Student: The target is a thioredoxin-like fold domain-containing protein from a Sphingomonadales bacterium.

Target sequence: MPIESPKQKLYIELITGSSCPACVTIKERLKTIIDELNPEQINFQEIDVLEEIDYAVELGVINTPAIVLNGKLAFSAVPSLKKLRNTLQDYLK

Starting nanobody: QVQLVESGGGLVQAGGSLRLSCAVSGRSVSRLTVGWFRQAPGKEREFVAGIVWKLGSSYVADSAKGRFTISRDNAKNSVYLQMDSLKPEDTALYYCAALYGFIDPSLIRPEDMKYWGQGTQVTVSS

Computed backbone of the complex, before any changes:
Amino acid sequence: MPIESPKQKLYIELITGSSCPACVTIKERLKTIIDELNPEQINFQEIDVLEEIDYAVELGVINTPAIVLNGKLAFSAVPSLKKLRNTLQDYLK
Amino acid sequence: QVQLVESGGGLVQAGGSLRLSCAVSGRSVSRLTVGWFRQAPGKEREFVAGIVWKLGSSYVADSAKGRFTISRDNAKNSVYLQMDSLKPEDTALYYCAALYGFIDPSLIRPEDMKYWGQGTQVTVSS
């Protein structure tokens, strides 16, 4: 079975905390936008900040939720739906 | 603090093979994206291959596609570059480098990398 790698152009890491209602909302928005755009080209990972504190610090994360795109901190607060969609589209171009 | 140590370089005849190793130490090693780069005399450092450690997603530069393979060994905290069908133009100082993050390995460039090894020489004779 041929598995082609890499086939993904965008790696999204959502950095979350344990008691974080905004994290639920942004996760659902991200999944919806991913399905609208191109799920075959997007890898989505959720990272628990408490389990990965050193990693989160290396990514520049200060607060949760945070969205990291291709290894760079893109949003330190919940962005508008329009801003989020446009940003993700730009990474897929 | 991530430290990278390359090994496995040497002199080999054209058509031969070498396996380079990059021993990685530090915290959260599996969260790294690791790349192999090379620099021939008088040339700029260029990308050879990259891997997103945790995911295993990898990419090999067009100049080496079909001849080189990148892989990692979680038990040994090591990344490997298997180099087959070597050509004299593959002669260079080979470096491993890394940064934290899940990054499309086809997009990493030398200026993006945060941690570098000291390099290992590969010399391919005709």
């Amino acid at each position: 079975m041929p598995i082609e790698s890499p086939k993904q152009k965008l790696y999204i890491e959502l950095i979350t905390g344990s008691s974080c209602p905004a994290c639920v909302t942004i996760k659902e928005r991200l999944k919806t936008i991913i399905d609208e755009l191109n799920p075959e080209q997007i890898n989505f990972q959720e990272i628990d900040v408490l389990e990965e504190i050193d990693y989160a610090v290396e990514l520049g994360v200060i607060n949760t939720p945070a969205i990291v795109l291709n290894g760079k901190l893109a949003f330190s607060a919940v962005p508008s739906l329009k801003k989020l969609r446009n940003t993700l589209q730009d990474y897929l171009k | 603090q991530v430290q990278l140590v390359e090994s496995g370089g040497g002199l080999v005849q054209a058509g031969g093979s070498l396996r380079l190793s990059c021993a990685v130490s530090g915290r959260s090693v599996s969260r790294l994206t690791v790349g192999w780069f090379r620099q021939a005399p008088g040339k700029e450092r260029e990308f050879v291959a990259g891997i997103v450690w945790k995911l295993g997603s990898s990419y090999v530069a067009d100049s080496a596609k079909g001849r080189f393979t990148i892989s990692r060994d979680n038990a040994k905290n090591s990344v490997y570059l298997q180099m087959d069908s070597l050509k004299p133009e593959d002669t260079a100082l080979y470096y491993c480098a890394a940064l934290y993050g899940f990054i499309d390995p086809s997009l990493i460039r030398p200026e993006d990398m945060k941690y570098w090894g000291q390099g290992t020489q590969v010399t391919v004779s005709s």

Tutor: All structures and effects on binding described here come from a prediction model, not from laboratory measurement.

Student: Numbering sequentially along each chain, what does the nanobody swap Tyr59Leu do? This CDR2 tyrosine has no steady contact with the target.

Tutor: It comes out behind in the prediction, with no reliable binding position. The contacts don't explain why, and the parent sequence stays.

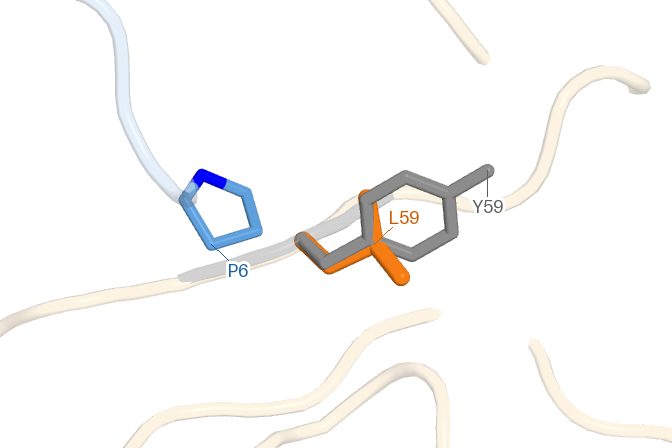
Tyr59Leu overlaid on the parent's pose near target Pro6, with the old side chain gray, the new one orange and target residues blue. Each close-up shows one of several predicted models, with close polar atoms joined by dashes; the text goes by what most predictions agree on, which may be fewer bonds.

Student: What about Val52Ile in CDR2? The valine rests against target Tyr11.

Tutor: That comes out ahead and becomes the parent sequence. Isoleucine keeps the contact, and its extra carbon probably covers more of the ring.

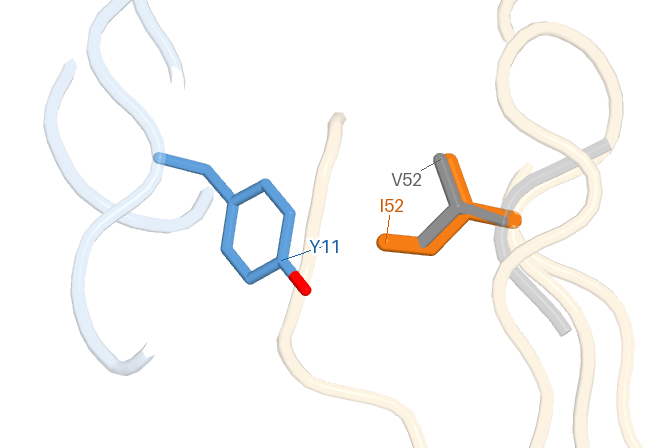
Val52Ile beside target Tyr11.

Student: And Arg27Met/Tyr100Arg? Arg27 in CDR1 forms a salt bridge with target Asp54, while Tyr100 in CDR3 lies against target Tyr55 and Glu58.

Tutor: The variant falls far behind, and the model cannot place it confidently. Losing either the charge pair or the ring could be responsible.

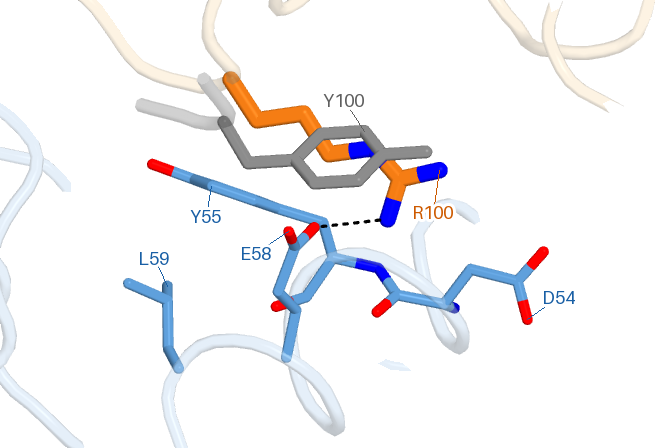
Tyr100Arg with target Asp54, Tyr55, Glu58 and Leu59.

Student: How does Arg31Thr/Gly101Asn fare? Arg31 in CDR1 pairs with target Glu52 and leans on Tyr55. Gly101 in CDR3 grazes target Glu13, Tyr55, Leu59 and Gly71.

Tutor: The prediction puts it behind, with its docking uncertain. Threonine may be too short, or asparagine may crowd the loop; the two effects can't be separated.

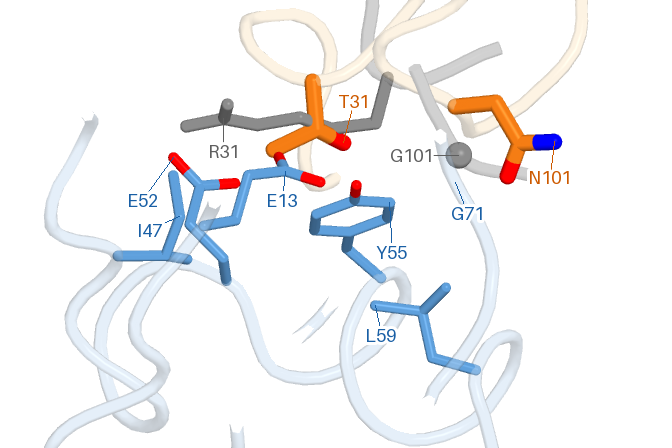
Arg31Thr/Gly101Asn with target Glu13, Glu52, Tyr55, Leu59 and Gly71.

Student: Suppose Tyr100Ile alone replaces the ring that meets target Tyr55 and Glu58?

Tutor: It comes out far behind, with no dependable pose. Being hydrophobic is apparently not enough, as a branched chain lacks the ring's flat face.

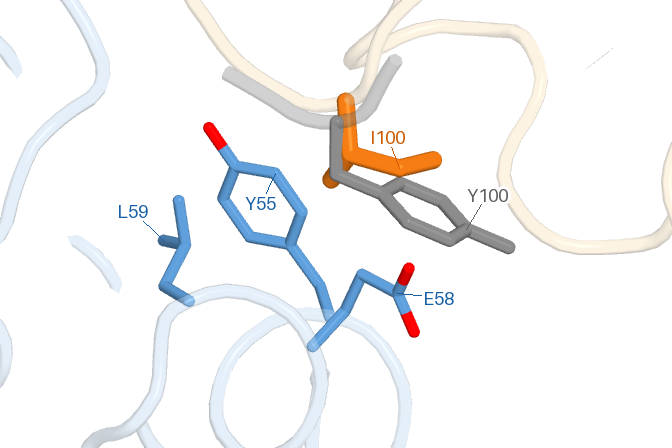
Tyr100Ile with target Tyr55, Glu58 and Leu59.

Student: And Tyr100Phe, at that same contact?

Tutor: It comes out about level, so the parent sequence keeps tyrosine. Phenylalanine meets the same two target residues, suggesting that the ring matters and the hydroxyl adds little.

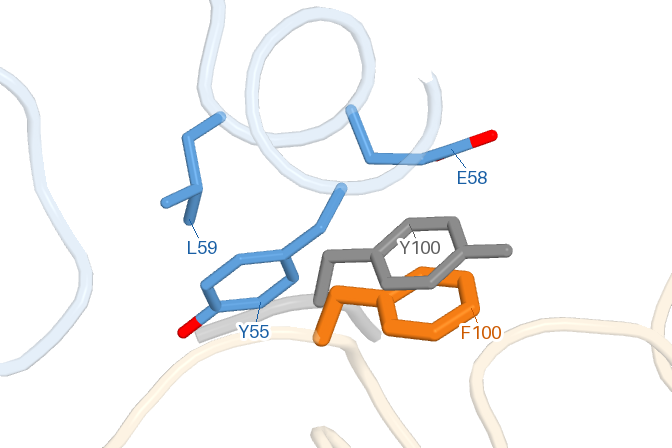
Tyr100Phe with target Tyr55, Glu58 and Leu59.

Student: What happens with Ile52Arg, where isoleucine sits against target Tyr11?

Tutor: This lands far behind in the prediction, without a convincing complex. A long, charged chain probably fits poorly where compact valine and isoleucine both sit.

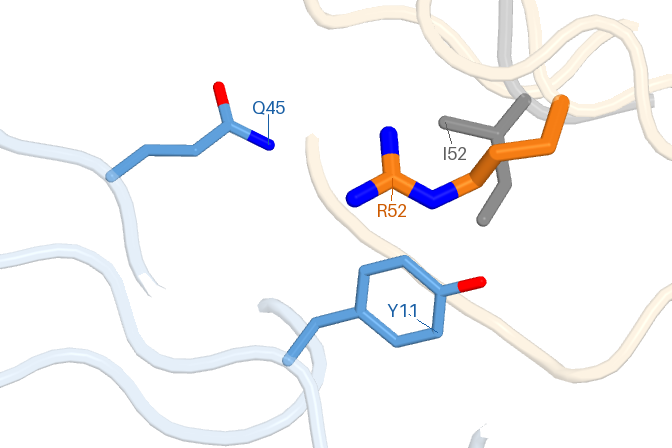
Ile52Arg with target Tyr11 and Gln45.

Student: How about Ser28Tyr/Tyr100His? Ser28 in CDR1 hydrogen-bonds to target Glu52, and Tyr100 contacts target Tyr55 and Glu58.

Tutor: Together they come out far behind, and the pose becomes uncertain. Histidine may be too small and polar a replacement, but added bulk at 28 could also contribute.

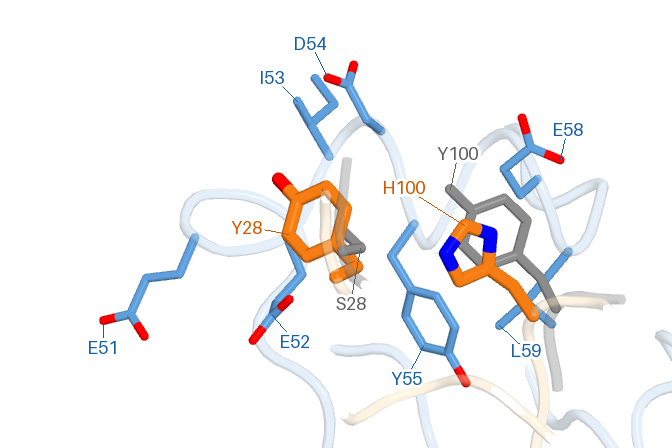
Ser28Tyr/Tyr100His with target Glu52, Asp54, Tyr55 and Glu58.

Student: What does Gly101Pro do to the spot that brushes target Glu13, Tyr55, Leu59 and Gly71?

Tutor: It leaves the variant far behind, with no trustworthy placement. The loop may need glycine's small size or its backbone freedom, and proline removes both.

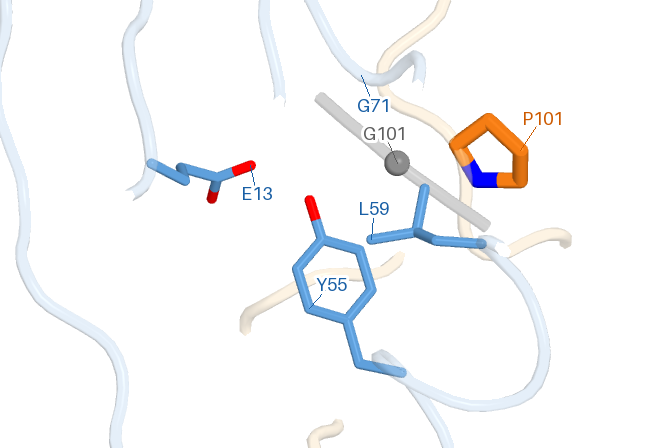
Gly101Pro with target Glu13, Tyr55, Leu59 and Gly71.

Student: And Ser28Val, at the serine bonded to target Glu52?

Tutor: The prediction is roughly even, and the parent sequence stands. Valine gives up that bond and only skims target Asp54 and Tyr55. In CDR3, Ile103 gains contact with target Asn70, while Phe102 loses a backbone hydrogen bond to target Gly71. The serine's bond seems dispensable.

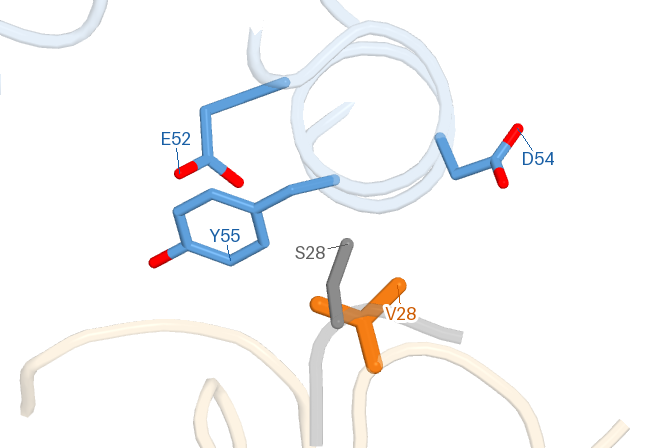
Ser28Val with target Glu52, Asp54 and Tyr55.

Student: What about Arg31Tyr? The arginine has its salt bridge to target Glu52 and its contact with Tyr55.

Tutor: It comes out far ahead and is the new parent sequence. Tyrosine hydrogen-bonds to Glu52 and lies against both Glu52 and Tyr55. The nanobody's Leu55 also gains contact with target Gln45, and Ile103 with target Asn70. The ring likely offers a broader, more rigid surface while still giving the carboxylate a partner.

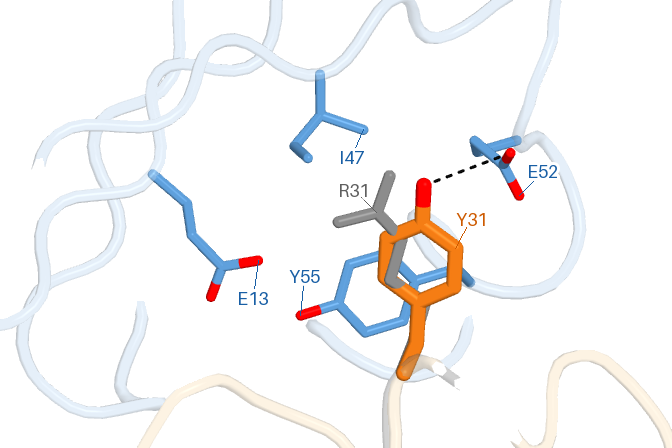
Arg31Tyr with target Glu13, Ile47, Glu52 and Tyr55.

Student: How does Phe102Arg do? Phe102 lies on target Tyr11, Glu13 and Gln45, and its backbone hydrogen-bonds to Glu13 and Gly71.

Tutor: Far behind is where it ends up, with no clear binding position. Although Glu13 offers an opposite charge, this stretch of strands probably wants a flat, nonpolar ring.

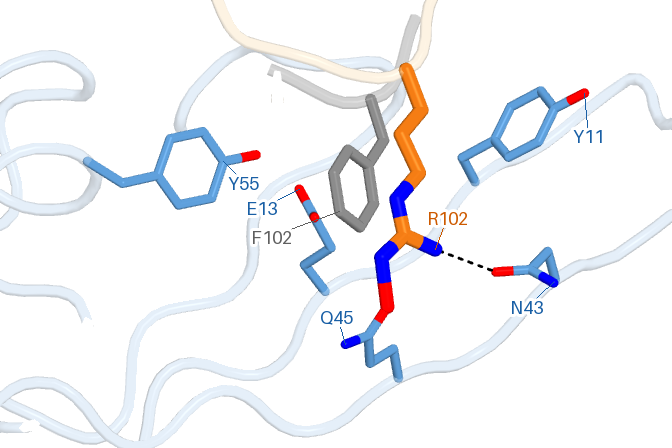
Phe102Arg with target Tyr11, Glu13 and Gln45.

Student: And Gly101Phe, amid those light contacts with target Glu13, Tyr55, Leu59 and Gly71?

Tutor: The prediction places it far behind and settles on no pose. Alongside the proline result, this suggests that glycine lets the loop fit closely, with little room for a side chain.

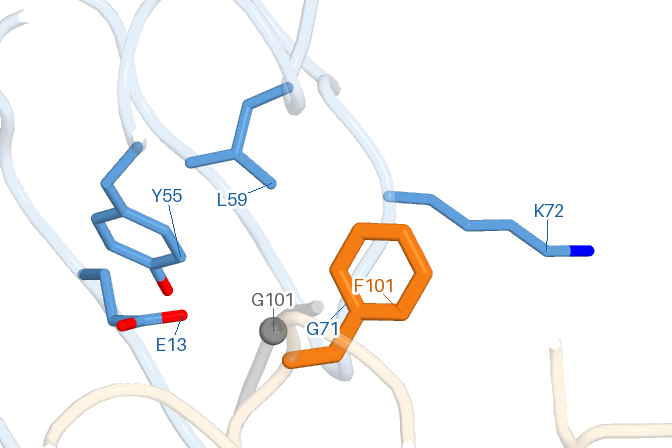
Gly101Phe with target Glu13, Tyr55, Leu59 and Gly71.

Student: What of Phe102Glu/Tyr115His? Phe102 covers target Tyr11, Glu13 and Gln45, while Tyr115 in CDR3 just reaches target Glu58.

Tutor: The pair comes out far behind and cannot be docked with confidence. Trading the ring for a negative charge near Glu13 is a plausible cause, though the histidine's share is unknown.

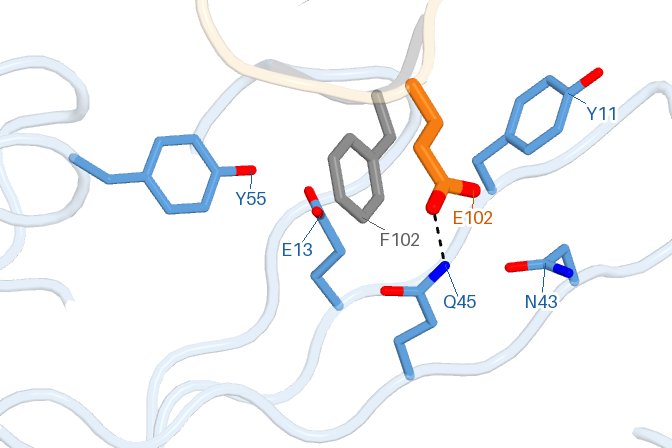
Phe102Glu with target Tyr11, Glu13 and Gln45.

Student: And Trp53Leu/Ile108Leu, in CDR2 and CDR3? Neither residue touches the target consistently.

Tutor: This variant comes out ahead, and both swaps join the parent sequence. Neither leucine makes a steady contact, but the nanobody's Ser57 gains a hydrogen bond to target Tyr11. The loops may settle differently, though neither swap can be credited alone.

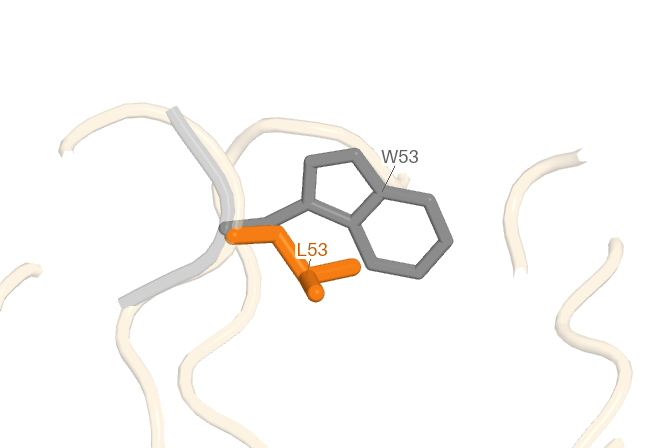
Trp53Leu, with no target residue close enough to be drawn.

Student: What does Tyr31Glu do? The tyrosine hydrogen-bonds to target Glu52 and rests against it and Tyr55.

Tutor: It drops far behind in the prediction. Glutamate still touches both, but its charge sits near target Glu13 and Glu52, so repulsion is likely. Ser57 loses its hold on target Tyr11, and Phe102 its backbone bond to Glu13. New contacts from Arg27, Ser28 and Ser57 to target Asp54, Glu52 and Pro6, respectively, don't compensate.

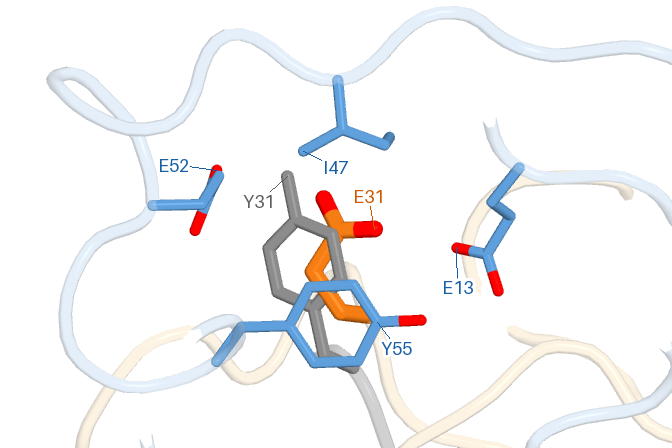
Tyr31Glu with target Glu13, Ile47, Glu52 and Tyr55.

Student: How about Tyr100Trp/Pro105Trp? Tyr100 sits on target Tyr55 and Glu58, and Pro105 in CDR3 lightly touches target Tyr11.

Tutor: They come out far behind, with no reliable pose. Either tryptophan could be too bulky, or losing proline could change the loop's shape.

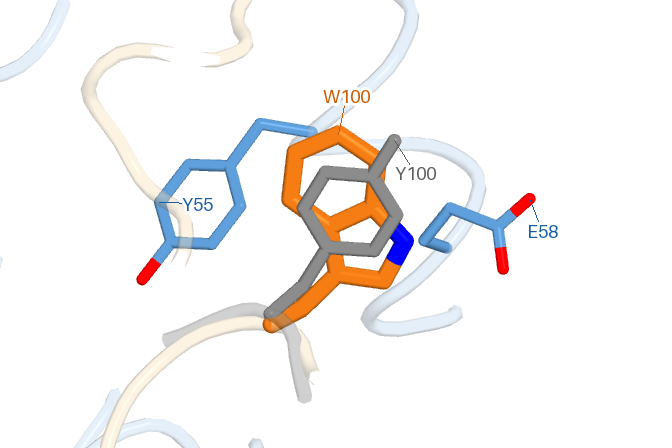
Tyr100Trp with target Tyr55 and Glu58.

Student: Which design is best overall?

Tutor: The one carrying Arg31Tyr/Val52Ile/Trp53Leu/Ile108Leu. It comes out far ahead of the start, with a confidently predicted interface.

Its sequence: QVQLVESGGGLVQAGGSLRLSCAVSGRSVSYLTVGWFRQAPGKEREFVAGIILKLGSSYVADSAKGRFTISRDNAKNSVYLQMDSLKPEDTALYYCAALYGFIDPSLLRPEDMKYWGQGTQVTVSS

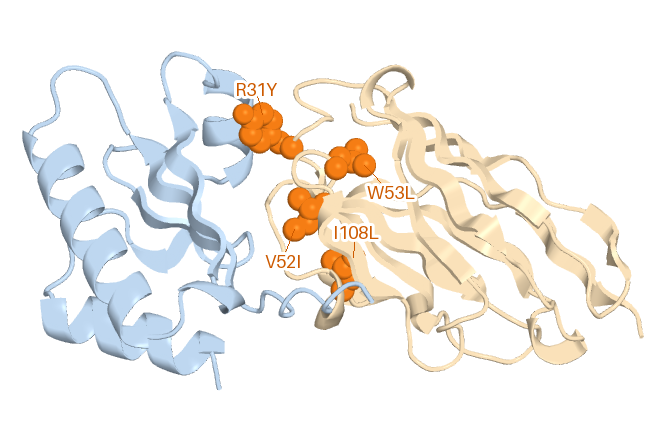
The final complex, with the target pale blue, the nanobody pale orange and side chains that differ from the start as orange spheres.

Student: So what does this target want from a binder?

Tutor: The predictions favor aromatic rings at three nanobody positions. Tyrosine at 31 bonds to target Glu52 and meets Tyr55. Tyrosine or phenylalanine at 100 lies against target Tyr55 and Glu58. Phenylalanine at 102 covers target Tyr11, Glu13 and Gln45, with its backbone bonded to Glu13 and Gly71. Between those two CDR3 rings, glycine is preferred at 101.

Target Tyr11 is a hub, favoring a compact hydrophobic residue at 52, isoleucine over valine, with the nanobody's Leu55 and Ser57 alongside. The leucines at 53 and 108 are favored as a pair, presumably indirectly. In the final model, Ile103 also meets target Asn70 and Gly71, while Asp104 forms a salt bridge and Ser106 a hydrogen bond with target Lys7, though no swap tests these.

The predictions argue against a negative charge at 31, arginine at 52 or 102, isoleucine at 100, and proline or bulk at 101. They also favor keeping the nanobody's Tyr59, even though it makes no steady contact.